The binder covers a largely hydrophobic surface of a bacterial ubiquinone biosynthesis O-methyltransferase, formed by short helical stretches and neighboring loops.

Target: MNIDPSEKEKFNQIAEEWWDPNGKFAPLHVINPLRSNFVSEKVNLKNKDVIDVACGGGLLVEALSKFGANVTGIDISDVAINTAQIHAEKTNCDVTYIHGEAEDLLPEKKEQFDVVTCLEAIEHVPDPQQLVKTCSELCKPGGTIVFSTINRNPKSFLFAIIGAEYILNLLPKGTHEFKKFLKPSELSNMMRNSNLEVKEIIGMSYNPLTKKYWLGKDVDVNYMIHAEKSK

Starting binder, an 84-residue helical miniprotein: EKMSLEELEAVLRAYRKMLAKYERMALTPEQRRAAIRTVEMHARGVRELLRRVERAGDDEDEAEMLRRMLEAAAEALERLRAMQ

Predicted starting complex, target first:
């Protein structure tokens, strides 16, 4: 890593905060095993080439690598990528991080990945259909793709108002951000328009009294879609 | 881009259902304390959003829904605290 020493110390502090399982990012740490286990149940990850689009600080990337995958993480935030690289070096995790947009990989990386994940990112992009298409183009024919996002539902808006401490400090607030959320049917259509066959839609639930998360059929708040790219 | 009155009413109904569920689930003293902490945290978030909506002054329907959420939270807290 070629970083000015004073900037490296700032990124070290951010990485420590991001990776503290008991800090302000604790919900990401709690849900990470649910996400990585879901992926591992859909495909044997050993020696597979995996890319995590909008990987953030690298929690999922490192978890998938522990299943034996060759994982690449990409994110448009240089803060996120530097954070992720610092932690991967500290834990001797042999993964690849790229600062950039996933579309820029297509000249060289088209159809190179067995698995593509893109979690909690599509609600933030100006063209969701294009992001889905890009993820599909990175994926090998017959490969696996997983998306996750917030549902456009009164209950999800309620949780955006009240539940920032429960789920993510990163959730947008206010009615205008709610209208940008995608229903499962809308994302499914975008995936079908990109040569993806939807296989399963599942949601993540949370009980604030017990502090437990689990996967199940209730997609009112959020959902994950597992799809396969056509052969 | 604004939520309709019907959508805002649906959010308020969902919140009231959530509060009622917490009260039913709060069977032990520890569960009651957790429910109280949860509803107090709800109220803090709603107050902050209400302040931002009121400063912007461009969505009275959302502001009214948020005020009604605060009223529902206060009533739920009163009932939960009375169980202790």
């Amino acid at each position: 890593m070629n970083i000015d020493p004073s900037e490296k110390e700032k990124f070290n502090q951010i990485a420590e905060e991001w990776w503290d399982p008991n800090g302000k990012f604790a919900p990401l740490h709690v849900i990470n095993p649910l996400r990585s286990n879901f992926v591992s149940e859909k495909v044997n990850l050993k020696n597979k080439d995996v890319i995590d689009v909008a990987c953030g600080g690298g929690l999922l990337v490192e978890a998938l690598s522990k299943f034996g995958a060759n994982v690449t993480g990409i994110d448009i935030s240089d803060v996120a990528i530097n954070t992720a690289q610092i932690h991967a070096e500290k834990t001797n995790c042999d993964v690849t991080y790229i600062h950039g947009e996933a579309e820029d990989l297509l000249p060289e990386k088209k159809e190179q990945f067995d698995v593509v994940t893109c979690l909690e990112a599509i609600e933030h992009v100006p063209d969701p259909q294009q992001l889905v298409k890009t993820c599909s183009e990175l994926c090998k024919p017959g490969g696996t793709i997983v998306f996750s996002t917030i549902n456009r539902n009164p209950k999800s808006f309620l949780f955006a108002i009240i539940g920032a401490e429960y789920i993510l400090n990163l959730l947008p607030k206010g009615t205008h951000e709610f209208k940008k959320f995608l229903k499962p049917s809308e994302l499914s259509n975008m995936m079908r328009n990109s040569n993806l066959e939807v296989k399963e839609i599942i949601g993540m639930s949370y009980n604030p009294l017990t502090k437990k998360y689990w996967l199940g059929k209730d997609v009112d708040v959020n959902y994950m879609i597992h799809a396969e790219k056509s052969k | 881009e604004k939520m309709s009155l019907e959508e805002l009413e649906a959010v308020l109904r969902a919140y009231r259902k959530m509060l009622a569920k917490y009260e039913r689930m709060a069977l032990t003293p520890e569960q009651r304390r957790a429910a109280i902490r949860t509803v107090e945290m709800h109220a803090r978030g709603v107050r902050e959003l209400l302040r931002r909506v009121e400063r912007a002054g461009d969505d009275e329907d959302e502001a009214e829904m948020l005020r009604r959420m605060l009223e529902a939270a206060a009533e739920a807290l009163e009932r939960l605290r009375a169980m202790q």

The target's P154, F157, L158, I161 and I162 form the middle of this surface, flanked by T175, F178 and K179 and by the P208–L209 loop. All structures and effects of swaps here are inferred from computational predictions, not measured. Each variant is compared with the parent sequence, the best design so far.

## Variant 1

Problem: The binder's Y15, in helix 1, rests against target L158. What does Y15→E do?

Solution: Predicted affinity is far lower, and the binder cannot be placed reliably. A charged carboxylate probably makes a poor substitute for an aromatic ring beside leucine.

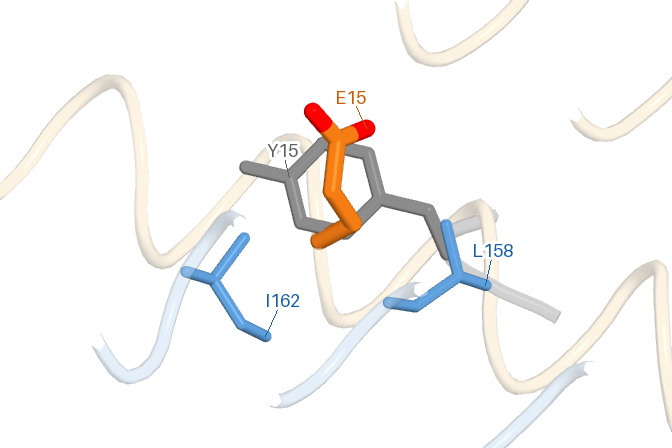
Y15→E near target L158 and I162, with the old side chain gray, the new one orange and target residues blue. Here and below, any dashes link polar atoms that lie close in one sampled model; the text follows the consensus of the predictions, so the two can differ.

## Variant 2

Problem: What if Y15→E comes with A35→M, where a helix 2 alanine grazes target L209?

Solution: Computed binding goes down, with no dependable binding geometry. The loss is smaller than with Y15→E alone, so methionine may compensate partly.

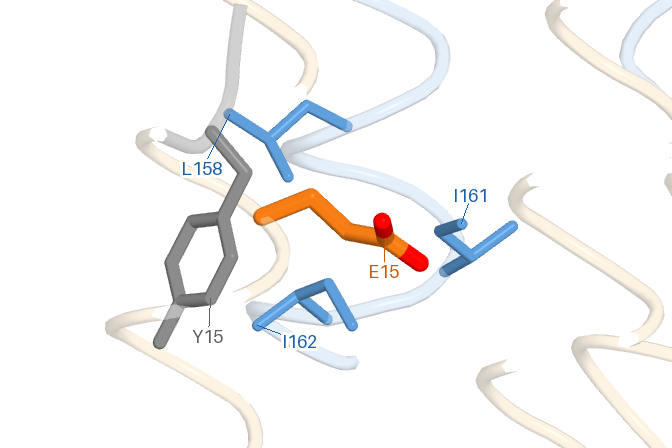
Y15→E with target L158, I161 and I162.

## Variant 3

Problem: Binder V46 brushes target I161 and I162, while E62 lies against and hydrogen-bonds to target T175. How do V46→R and E62→D fare?

Solution: The pair is predicted to be strongly deleterious, leaving the complex uncertain. Arginine may bring charge too near the isoleucines, or aspartate may fall short of T175.

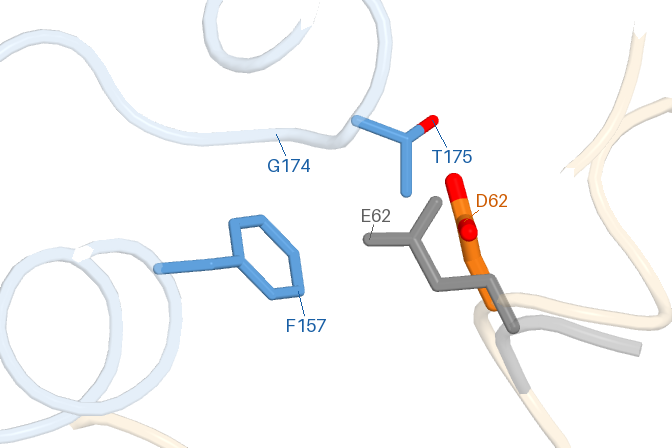
E62→D overlaid on the parent's pose, with target F157, G174 and T175.

## Variant 4

Problem: Binder M25 contacts target L209, and M69 contacts target I161. What follows from M25→R with M69→H?

Solution: Computed binding drops sharply, and no clear arrangement emerges. Both swaps put polar groups at hydrophobic contacts, so either could be responsible.

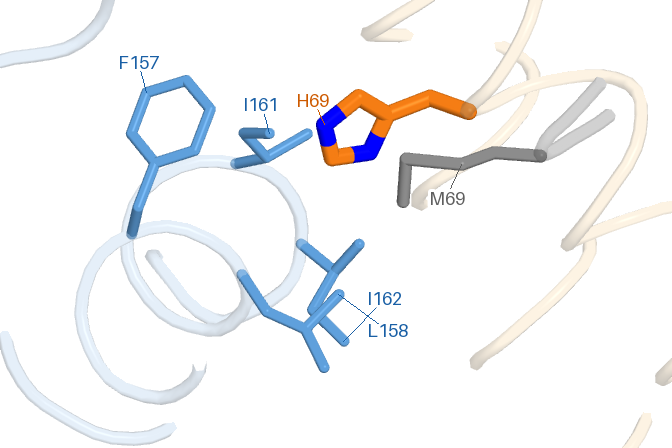
M69→H overlaid on the parent's pose, with target F157, L158, I161 and I162.

## Variant 5

Problem: Binder E1 skims target H176 and K179, and K21 has no consistent partner. Do E1→D and K21→R matter?

Solution: Together they are predicted to be neutral and are not kept. D1 forms a salt bridge with target K179, perhaps too exposed to add much.

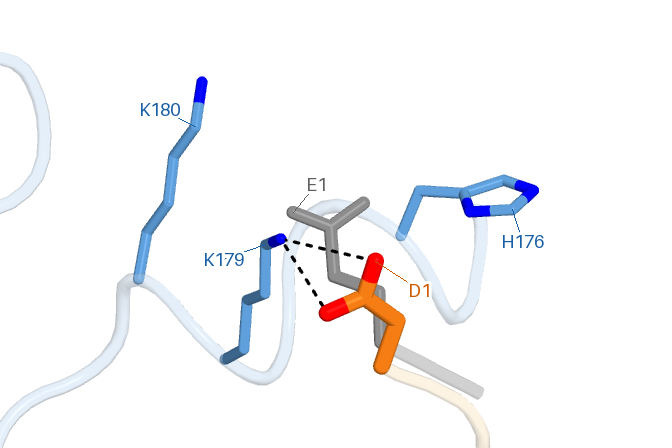
E1→D with target H176, K179 and K180.

## Variant 6

Problem: Binder V11 nestles among target P154, F157 and L158. What happens with V11→F?

Solution: The swap is expected to reduce affinity. The binder's placement becomes uncertain, plausibly because the ring overfills a space suited to valine.

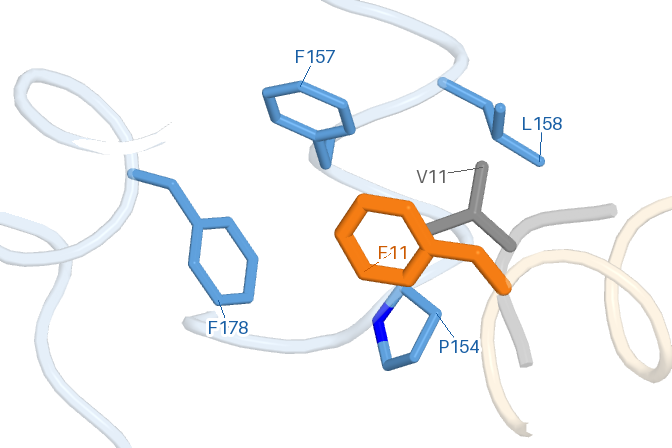
V11→F with target P154, F157, L158 and F178.

## Variant 7

Problem: Binder M3 lies against target F157, T175 and F178, and E62 hydrogen-bonds to that threonine. What about M3→S with E62→Q?

Solution: Predicted affinity is lower, without a trustworthy model of the complex. Serine probably gives up hydrophobic contact, though losing E62's charge could also contribute.

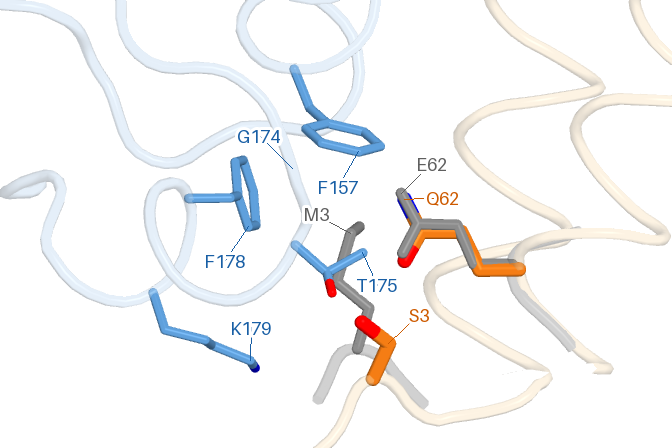
M3→S and E62→Q overlaid on the parent's pose, near target F157, T175 and F178.

## Variant 8

Problem: Binder L8, in helix 1, just reaches target T175. How does L8→F compare?

Solution: Computed binding is essentially unchanged, and leucine stays. The ring finds no lasting target contact, which likely explains the indifference.

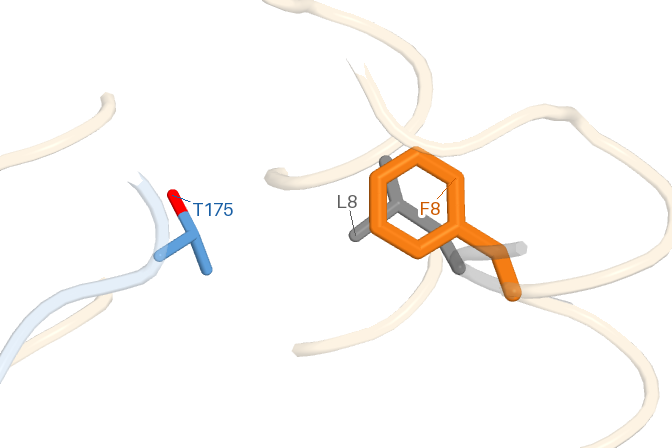
L8→F with target T175.

## Variant 9

Problem: Binder A14, also in helix 1, lightly touches target L158. What does A14→L do?

Solution: Predicted affinity is much higher, and L14 enters the parent sequence. It presses against target P154 and K155, although binder M18 loses contact with target L158. Leucine probably fills space that alanine leaves empty.

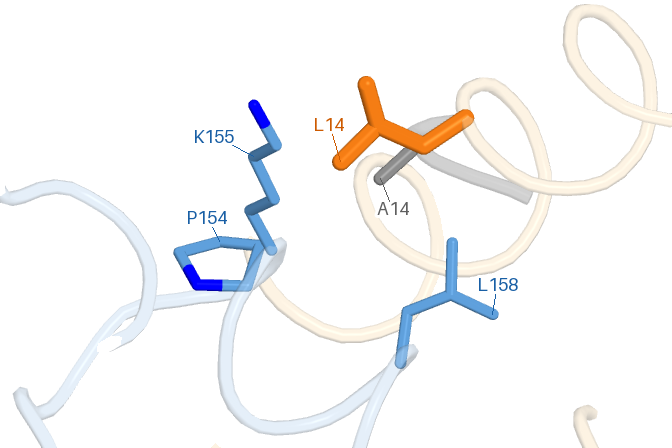
A14→L with target P154, K155 and L158.

## Variant 10

Problem: Binder A34, in helix 2, grazes target L209. What comes of A34→Q?

Solution: The swap is predicted to be neutral and is left behind. Glutamine lies against L209, but its polar amide may gain little from a leucine.

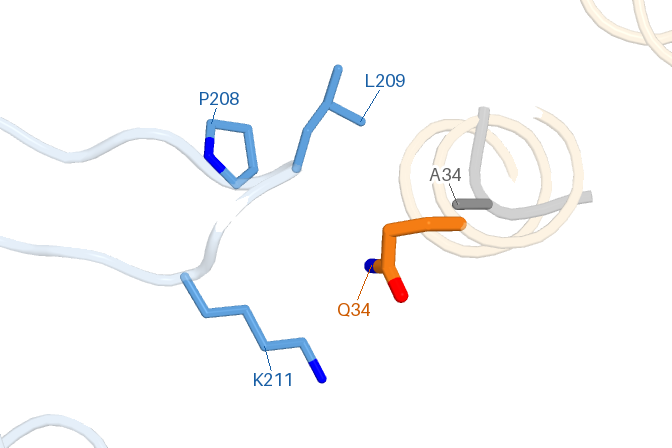
A34→Q with target P208, L209 and K211.

## Variant 11

Problem: Binder H42, in helix 2, sits against target I162. How does H42→M fare?

Solution: Computed binding goes down steeply, and the docking becomes unreliable. Histidine's flat shape or polar nitrogens may matter, though the contacts do not establish why.

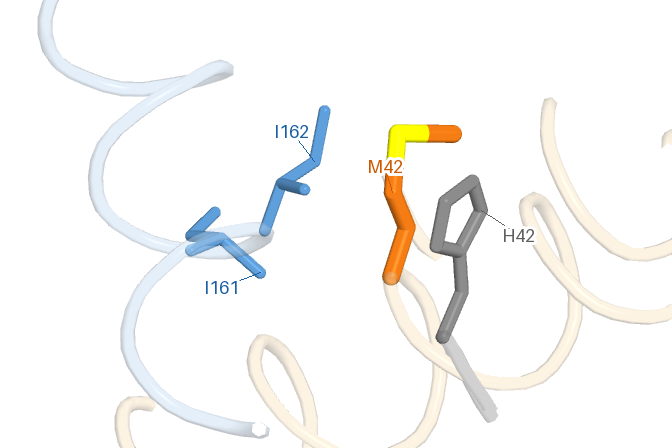
H42→M with target I161 and I162.

## Variant 12

Problem: Binder E7, initially salt-bridged to target K179, now just brushes target P154, while G45 skims target I161. What do E7→F and G45→F bring?

Solution: The pair is expected to enhance affinity, and both join the parent sequence. F7 meets target N153, P154, F157 and F178, and F45 covers target I162 and G163. Binder M18 regains target L158, and A34 settles against target L209. Added nonpolar burial probably helps, but neither swap is tested alone.

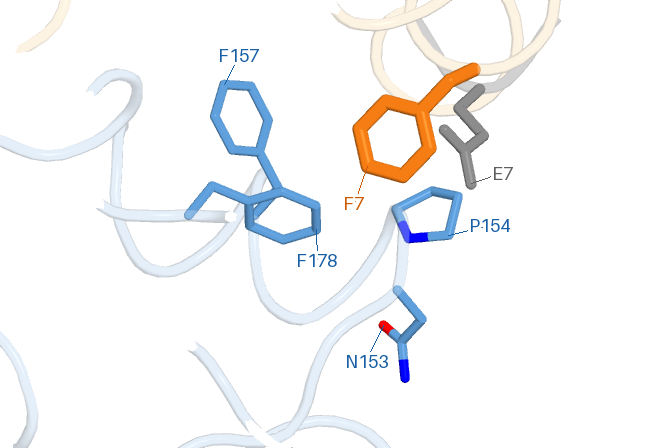
E7→F with target N153, P154, F157 and F178.

## Variant 13

Problem: Binder F45, in helix 2, now lies over target I162 and G163. What happens with F45→P?

Solution: Predicted affinity holds about level, and F45 stays. Proline contacts target I161 and I162, while binder T38 shifts from target P208 to L209, which binder A34 releases. The ring appears dispensable, even in exchange for a residue that usually strains helices.

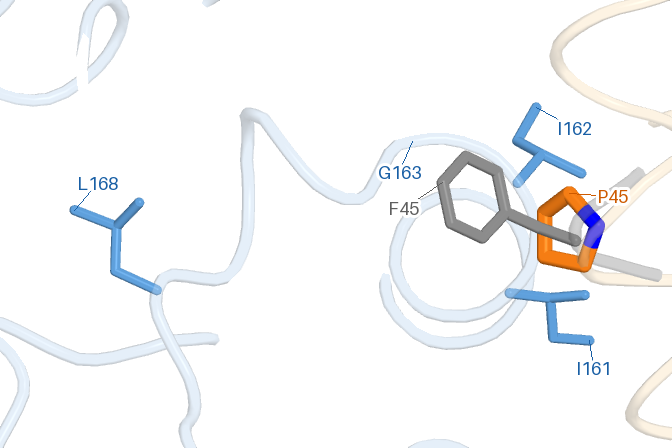
F45→P with target I161, I162, G163 and L168.

## Variant 14

Problem: Binder E1 makes only glancing contact with target K179. What does E1→D do alone?

Solution: It is predicted to be neutral, so E1 remains. Aspartate only skims target T175 and K179, and this chain end seems content with either acid.

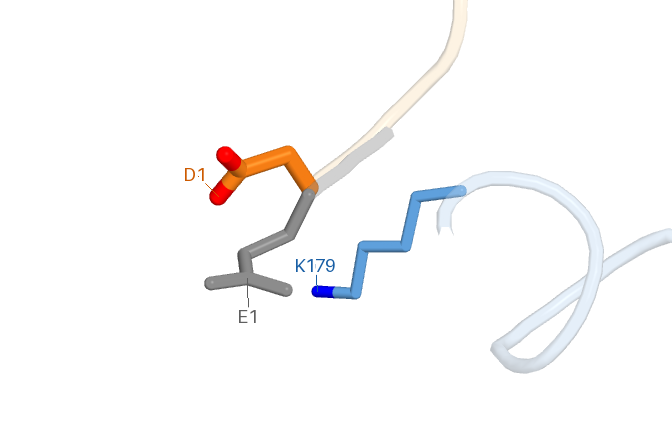
E1→D with target K179.

## Variant 15

Problem: Binder Y22, in helix 1, leans on target P208 and L209. How does Y22→Q compare?

Solution: Predicted affinity is far lower. Glutamine keeps L209 but loses P208. Binder M18 also loses target L158 and F159, and A34 loses target L209, suggesting that the ring supports packing beyond its own contacts.

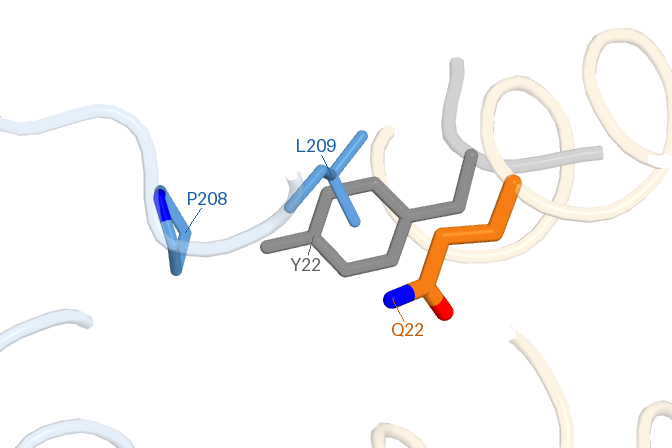
Y22→Q with target P208 and L209.

## Variant 16

Problem: Binder H42 still rests on target I162. What about H42→I?

Solution: This swap is expected to reduce affinity greatly, and no convincing complex forms in the model. As with methionine, hydrophobicity alone seems unable to replace histidine.

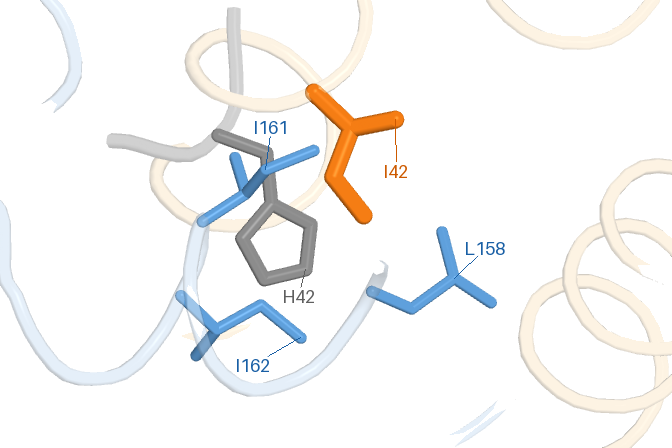
H42→I with target L158, I161 and I162.

## Variant 17

Problem: With binder F45 against target I162 and G163, what follows from F45→N?

Solution: Computed binding stays about the same, and the parent sequence stands. Asparagine touches I162 and hydrogen-bonds to its backbone, perhaps offsetting the missing ring and binder A34's lost contact with target L209.

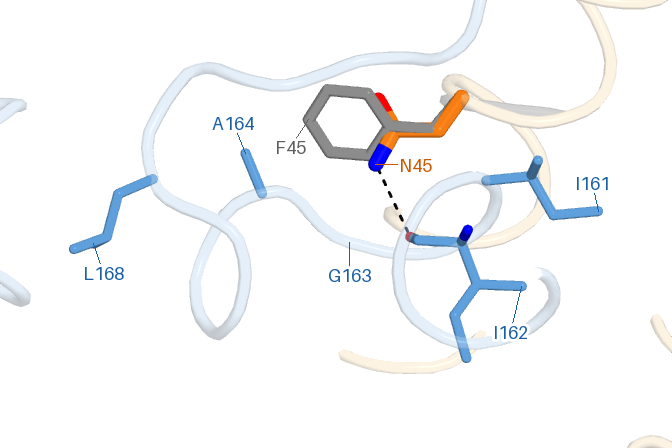
F45→N with target I161, I162, G163, A164 and L168.

## Variant 18

Problem: Binder E1 grazes target K179, and F45 covers target I162 and G163. How do E1→D and F45→V fare together?

Solution: They are predicted to be strongly deleterious. D1 forms a salt bridge with K179, but V45 scarcely reaches target I161, and binder A34 loses target L209. Since E1→D alone is neutral, valine is the likelier cause. Its branched shape may fit poorly, as smaller size alone cannot explain the loss when proline and asparagine are tolerated.

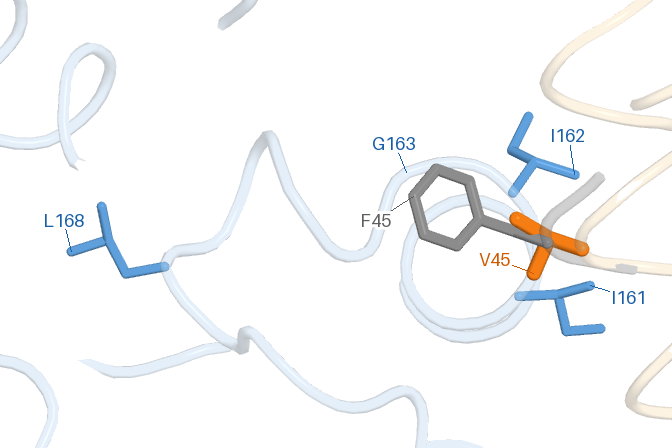
F45→V with target I161, I162, G163 and L168.

## What the target wants

The best design is variant 12, carrying E7→F, A14→L and G45→F, with predicted affinity far higher than at the start.

Final binder: EKMSLEFLEAVLRLYRKMLAKYERMALTPEQRRAAIRTVEMHARFVRELLRRVERAGDDEDEAEMLRRMLEAAAEALERLRAMQ

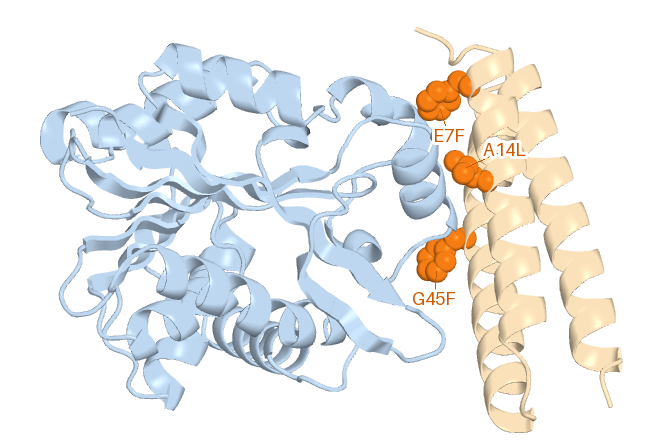
The final complex, with the target pale blue, the binder pale orange and side chains changed from the start as orange spheres.

The predictions favor a continuous hydrophobic face on binder helix 1. This means leucine at 14 against target P154 and K155, compact valine at 11, tyrosine at 15 against target L158 and I162, and tyrosine at 22 on the target's P208–L209 loop. Binder F7, favored together with F45, extends this face to target F157 and F178, while M3, M18, M25, L49 and M69 supply further nonpolar contact.

On helix 2, the predictions favor histidine at 42 and accept phenylalanine, proline or asparagine at 45. They disfavor glutamate at 15, a bulky ring at 11, glutamine at 22, methionine or isoleucine at 42, and probably valine at 45. Paired swaps at 3 and 62, 46 and 62, or 25 and 69 also lower predicted affinity, while those tried at the peripheral positions 1, 8, 21 and 34 offer no computed gain.